The target is a DUF86 domain-containing protein from Gammaproteobacteria.

Target sequence: MLTLNLTRAVQLCVDTGAHLVTATLFPPPDTMGQTFDILMEAGIIHADLAGRMKKAVGFRNLAIHNGDAINWSIVYAIAQHHLTDFEDFAKAVVALL

Starting nanobody, numbered sequentially: QVQLQESGGGLVQAGGSLRLSCAASGRTDSIKVMGWFRQAPGTEREFVAAIGVLHDAIYYADSVKGRFTISIDKAKNTVYLQMNSLKPEDTAVYYCAATVLSDRGRLVNYWGQGTQVTVSS

Every structure and every effect on binding described here is a computational prediction, not a measurement.

## Design 1

Problem: The starting nanobody is the first template. Its CDR2 residue H55 rests against target M40 and E41. What does H55G do?

Solution: Predicted affinity is lower, and no reliable binding pose emerges. Glycine probably gives up useful side-chain packing against this target helix.

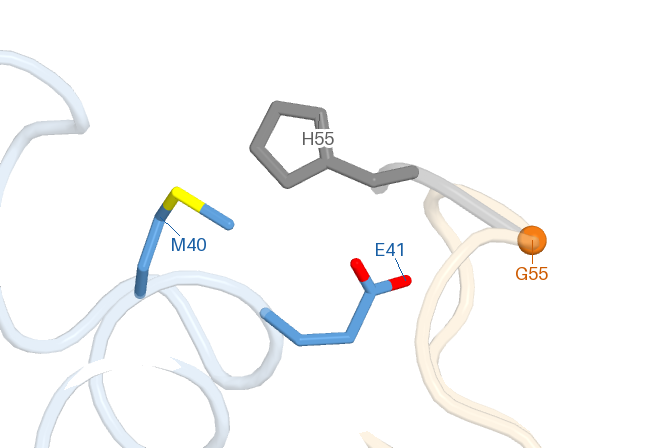
H55G beside target M40 and E41, with the old side chain gray, the new residue orange and the target blue. Throughout, dashed lines are the polar contacts of just the one model drawn; the text counts only contacts that most of the models share.

## Design 2

Problem: Y59 in CDR2 lies against target F26 and P27, while N109 in CDR3 hydrogen-bonds to the backbone of target A23. How does Y59L+N109H fare?

Solution: It ranks far lower and cannot be placed with confidence. Losing the aromatic ring, the amide's hydrogen bond or both could be responsible.

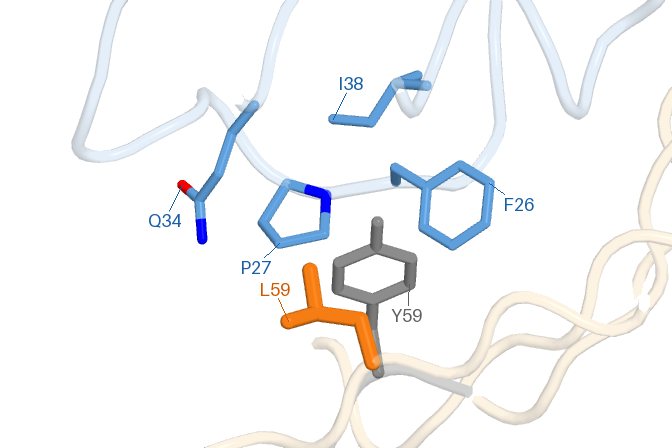
Y59L with target F26, P27, Q34 and I38.

## Design 3

Problem: In CDR3, L107 contacts target A23 and I44, and N109 bonds to the A23 backbone. What follows from L107S+N109A?

Solution: The pair is computed to be strongly unfavorable, leaving the pose uncertain. Serine offers little hydrophobic surface and alanine has no side-chain hydrogen bond, so either may loosen CDR3.

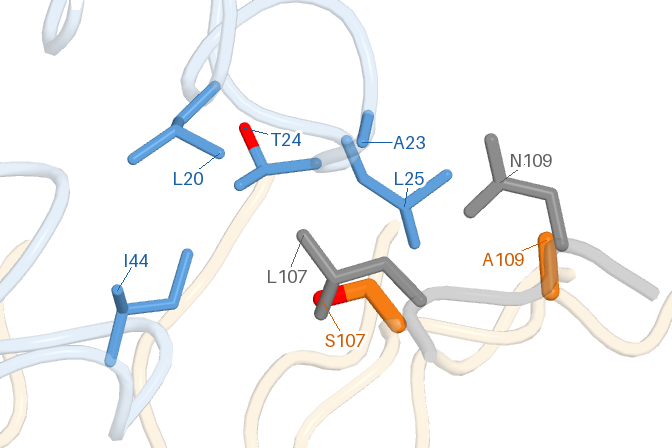
L107S+N109A near target L20, A23, T24, L25 and I44.

## Design 4

Problem: Binder H55 meets target M40 and E41, and G105 in CDR3 grazes target A95 and L96. Where does H55N+G105S rank?

Solution: It ranks about level, so the template stays. N55 keeps the E41 contact, binder Y59 gains packing and a hydrogen bond with E41, and binder K32 leaves target A42. These gains and losses may cancel.

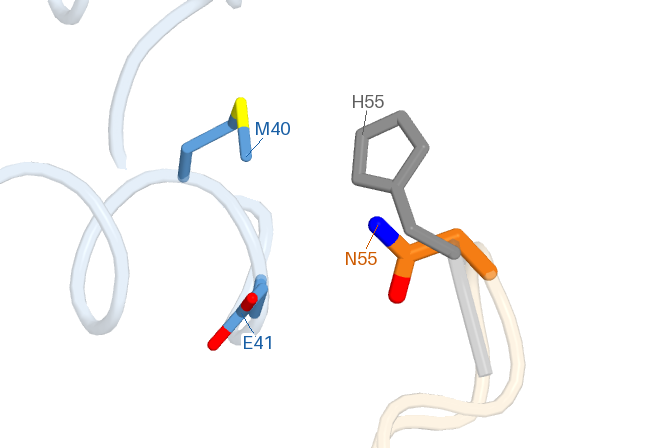
H55N beside target M40 and E41.

## Design 5

Problem: In CDR2, G52 lightly contacts target F26 and E41, and L54 brushes target M40 and E41. What is the effect of G52D+L54A?

Solution: Predicted affinity is much lower, with no dependable pose. Aspartate may crowd F26 and repel E41, although L54A could contribute.

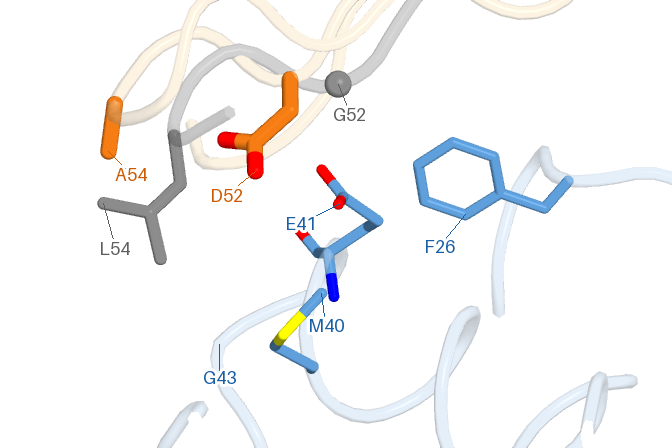
G52D+L54A with target F26, M40, E41 and G43.

## Design 6

Problem: Binder G52 sits at the edge of target F26 and the acidic E41. What happens with G52K alone?

Solution: The design ranks far lower, and its placement is unresolved. Even a charge complementary to E41 fares badly, suggesting that there is too little room for a long side chain.

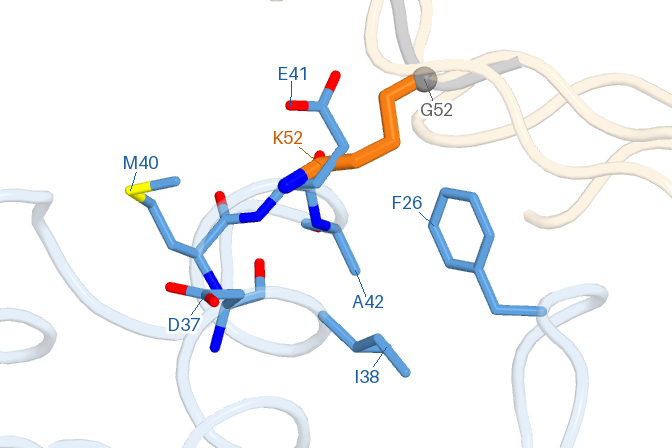
G52K laid onto the template's pose, near target F26, I38, E41 and A42.

## Design 7

Problem: M34 in CDR1 makes only glancing contact with target L25. How does M34F compare?

Solution: It is computed to be favorable and joins the template. F34 still only grazes L25, but binder N109 now packs against that leucine. The ring may act indirectly, adjusting how the neighboring loops sit.

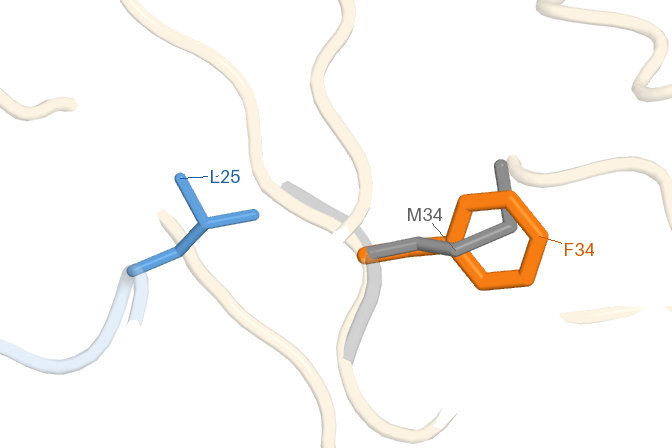
M34F beside target L25.

## Design 8

Problem: G35 in CDR1 is just within reach of target L25. What does G35L do?

Solution: Predicted affinity is essentially unchanged, and the mutation is not kept. L35 packs against L25, while binder V33 loses target L25 and A42 and binder Y59 loses target P27, both now meeting target E41. Binder L101 reaches target G43. The added bulk seems to trade some contacts for others.

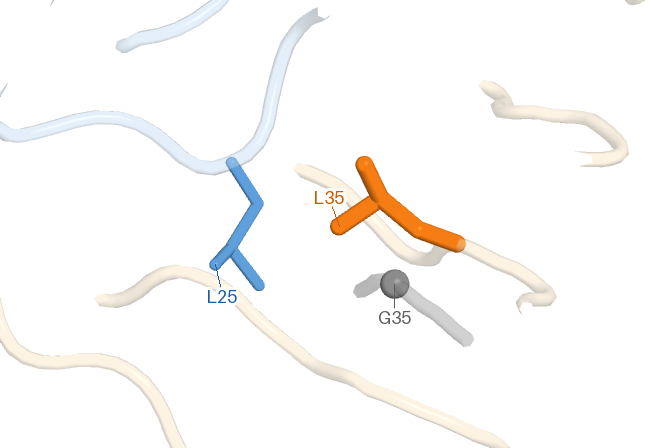
G35L beside target L25.

## Design 9

Problem: Binder G52 skims target F26 and E41, and A98 in CDR3 skims target L25. How does G52H+A98Y fare?

Solution: It ranks far lower and yields no trustworthy pose. Either ring could overfill a space suited to a small residue.

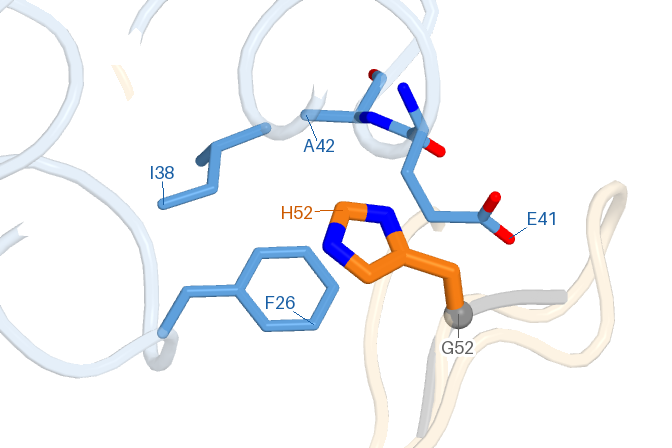
G52H laid onto the template's pose, with target F26, I38, E41 and A42.

## Design 10

Problem: V33 in CDR1 nestles against target L25, F26 and A42, and binder G52 borders target F26 and E41. What comes of V33L+G52R?

Solution: The combination is computed to be strongly unfavorable, with no settled pose. Arginine plausibly crowds the site as lysine may, and the separate effect of V33L is unknown.

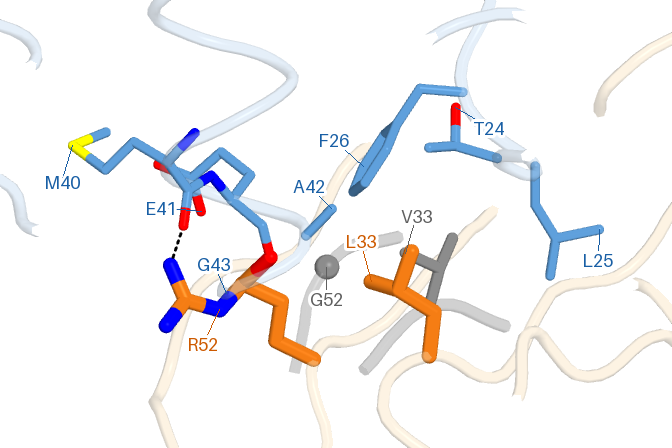
V33L+G52R near target L25, F26, E41 and A42.

## Design 11

Problem: In the current template, CDR2 residues L54 and D56 form backbone hydrogen bonds to target E41. Where does L54R+D56R rank?

Solution: It ranks lower. Both arginines only brush E41, and binder V33 loses target A42, although binder Y59 gains target Q34 and I38. Backbone fit around E41 appears to matter more than added positive charge.

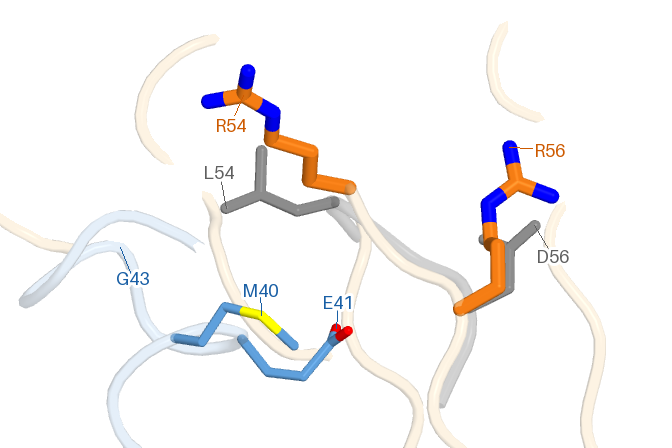
L54R+D56R with target M40, E41 and G43.

## Design 12

Problem: A57 in CDR2 rests on target E41, and R106 in CDR3 grazes target L96. What is the effect of A57G+R106D?

Solution: Predicted affinity is higher, and both mutations enter the template. G57 makes a backbone hydrogen bond to E41, binder Y59 adds target Q34 and I38, and D106 still only grazes L96. Removing the methyl group may let CDR2 settle closer, but neither mutation is tested alone.

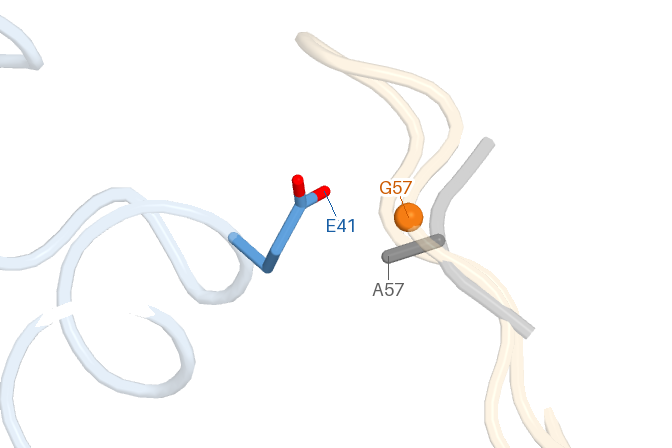
A57G beside target E41.

## Design 13

Problem: Binder G52 lightly touches target F26 and E41, as L101 in CDR3 does target L96. What happens with G52Q+L101P?

Solution: The design ranks far lower and has no reliable placement. Glutamine may be too large for position 52, and proline could also distort CDR3.

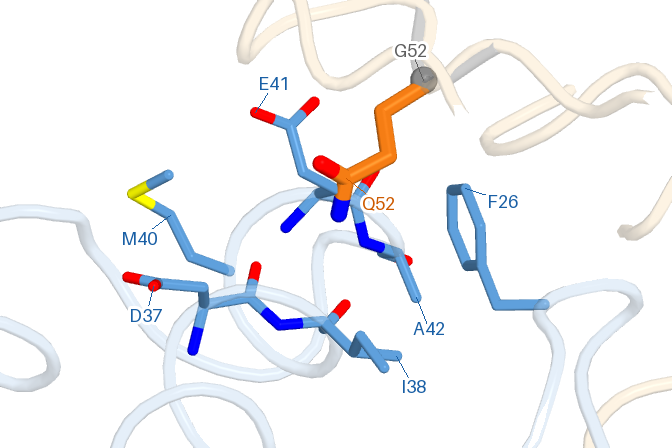
G52Q laid onto the template's pose, near target F26, I38, E41 and A42.

## Design 14

Problem: V53 in CDR2 has no consistent target partner, and binder L101 just reaches target L96. How does V53A+L101N compare?

Solution: It is computed to be unfavorable. Neither new residue holds a steady contact with the target, and the contacts alone do not explain the decline.

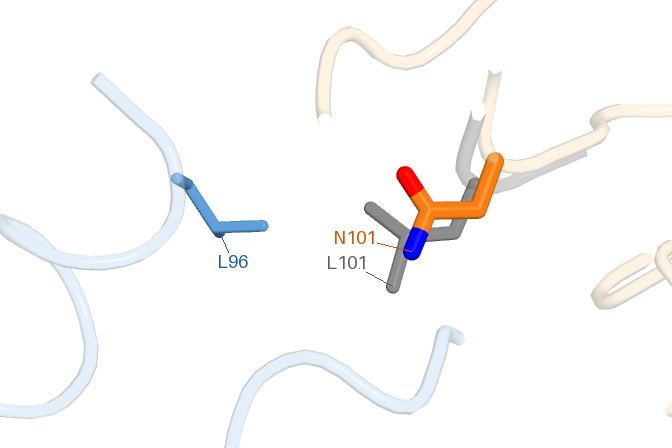
L101N with target L96.

## Design 15

Problem: Binder G52 borders target F26 and E41, while T99 in CDR3 presses against target L25. What does G52N+T99I do?

Solution: Predicted affinity is much lower, and the pose is uncertain. Crowding at position 52 is again plausible. Isoleucine also removes the threonine hydroxyl, a possible partner for the L25 backbone.

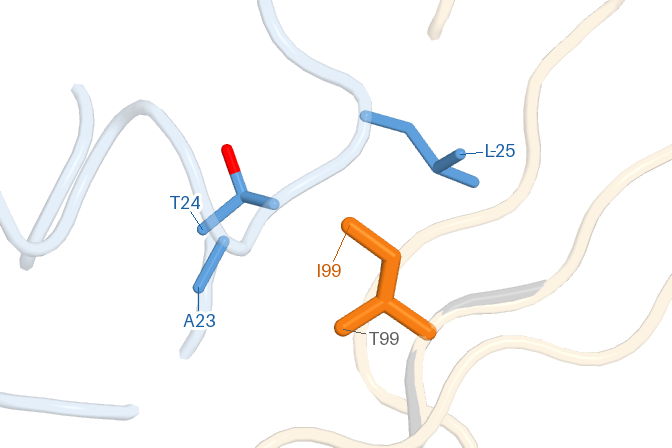
T99I laid onto the template's pose, with target A23, T24 and L25.

## Design 16

Problem: Binder L107 lies against target A23 and I44. Where does L107N rank?

Solution: It ranks lower. N107 makes only faint contact with target A23, T24, A42 and I44. This single mutation suggests that the nonpolar patch prefers a hydrophobic side chain to a similarly sized amide.

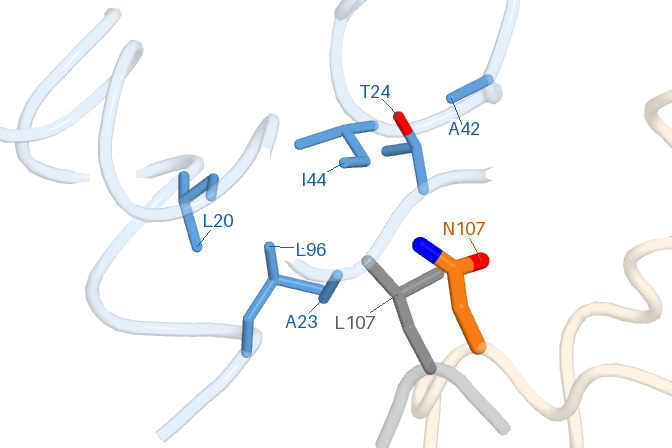
L107N among target A23, T24, A42 and I44.

## Design 17

Problem: Binder V53 lacks a steady target contact, and N109 leans on target L25. What follows from V53M+N109Y?

Solution: The pair is computed to be strongly unfavorable, without a convincing pose. Tyrosine may fit poorly where a compact amide can approach the target backbone, though V53M may share responsibility.

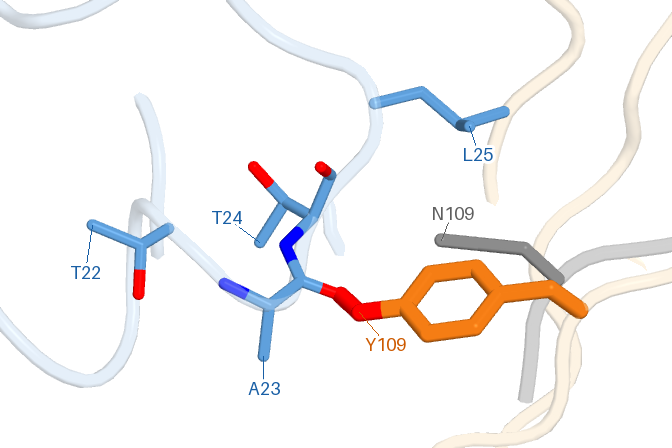
N109Y beside target T22, A23, T24 and L25.

## Design 18

Problem: K32 in CDR1 packs against target A42, and binder D106 brushes target L96. How does K32L+D106R, which restores the original arginine, fare?

Solution: It ranks higher and becomes the template. L32 only skims target E41 and A42, R106 grazes target L97, and binder Y59 loses target Q34. These contacts do not explain the gain, but the reversal suggests that D106 is dispensable.

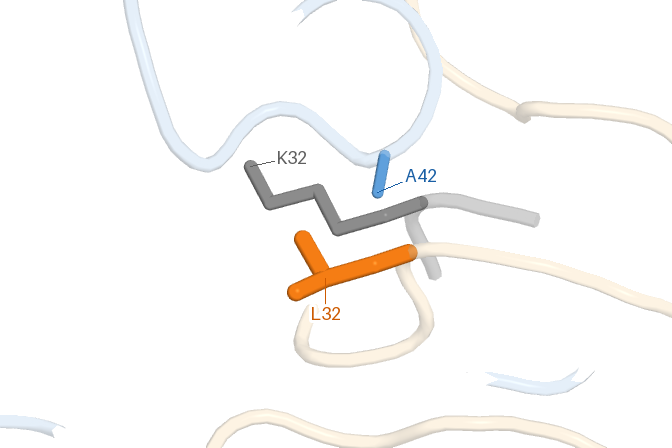
K32L beside target A42.

## Design 19

Problem: Binder G35 lightly contacts target L25, and G105 does the same with target A95 and L96. What is the effect of G35L+G105S?

Solution: Predicted affinity is much lower, with no dependable pose. Each mutation appears earlier in a design that ranks level, so tolerance seems to depend on the pairing or the template.

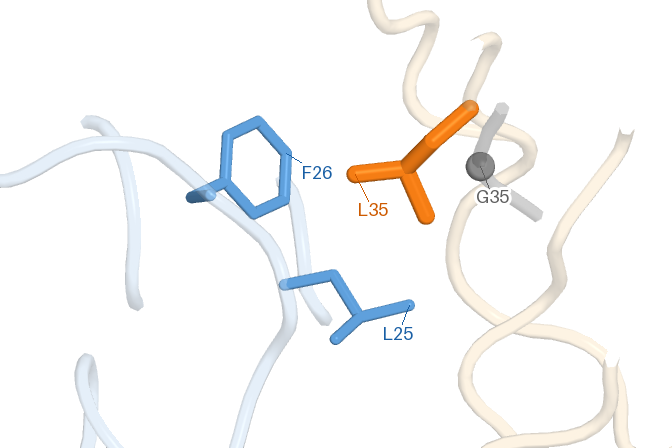
G35L with target L25 and F26.

## What the target wants

The best overall is design 18: QVQLQESGGGLVQAGGSLRLSCAASGRTDSILVFGWFRQAPGTEREFVAAIGVLHDGIYYADSVKGRFTISIDKAKNTVYLQMNSLKPEDTAVYYCAATVLSDRGRLVNYWGQGTQVTVSS

It carries K32L+M34F+A57G and ranks far higher than the starting nanobody, with a predicted interface of moderate confidence.

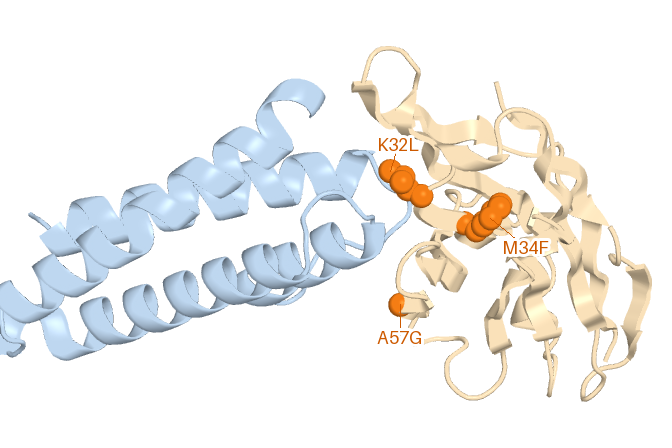
The final complex, with the target pale blue, the binder pale orange and the side chains that differ from the start as orange spheres.

The predictions favor a largely hydrophobic cradle for the target loop L25, F26 and P27. Binder V33, F37, A97 and W111 surround L25, while V33, A50 and Y59 meet F26, and the aromatic F47 and Y59 cover P27. Compact polar side chains at binder T99 and N109 hydrogen-bond to the target backbone at L25 and A23, respectively, and hydrophobic L107 rests on A23.

At target M40 and E41, the predictions favor a side chain at binder position 55 and a CDR2 backbone able to bond to E41, as with G57. Binder F34 is favorable on its own despite little direct contact, whereas L32 and G57 are supported only by paired mutations.

Glycine is the preferred residue at binder position 52: every design replacing it ranks far lower, although only lysine is tested alone. The predictions also argue against a polar residue at binder 107, glycine at 55 and paired arginines at 54 and 56, and they suggest caution in replacing N109 or adding bulk at 35.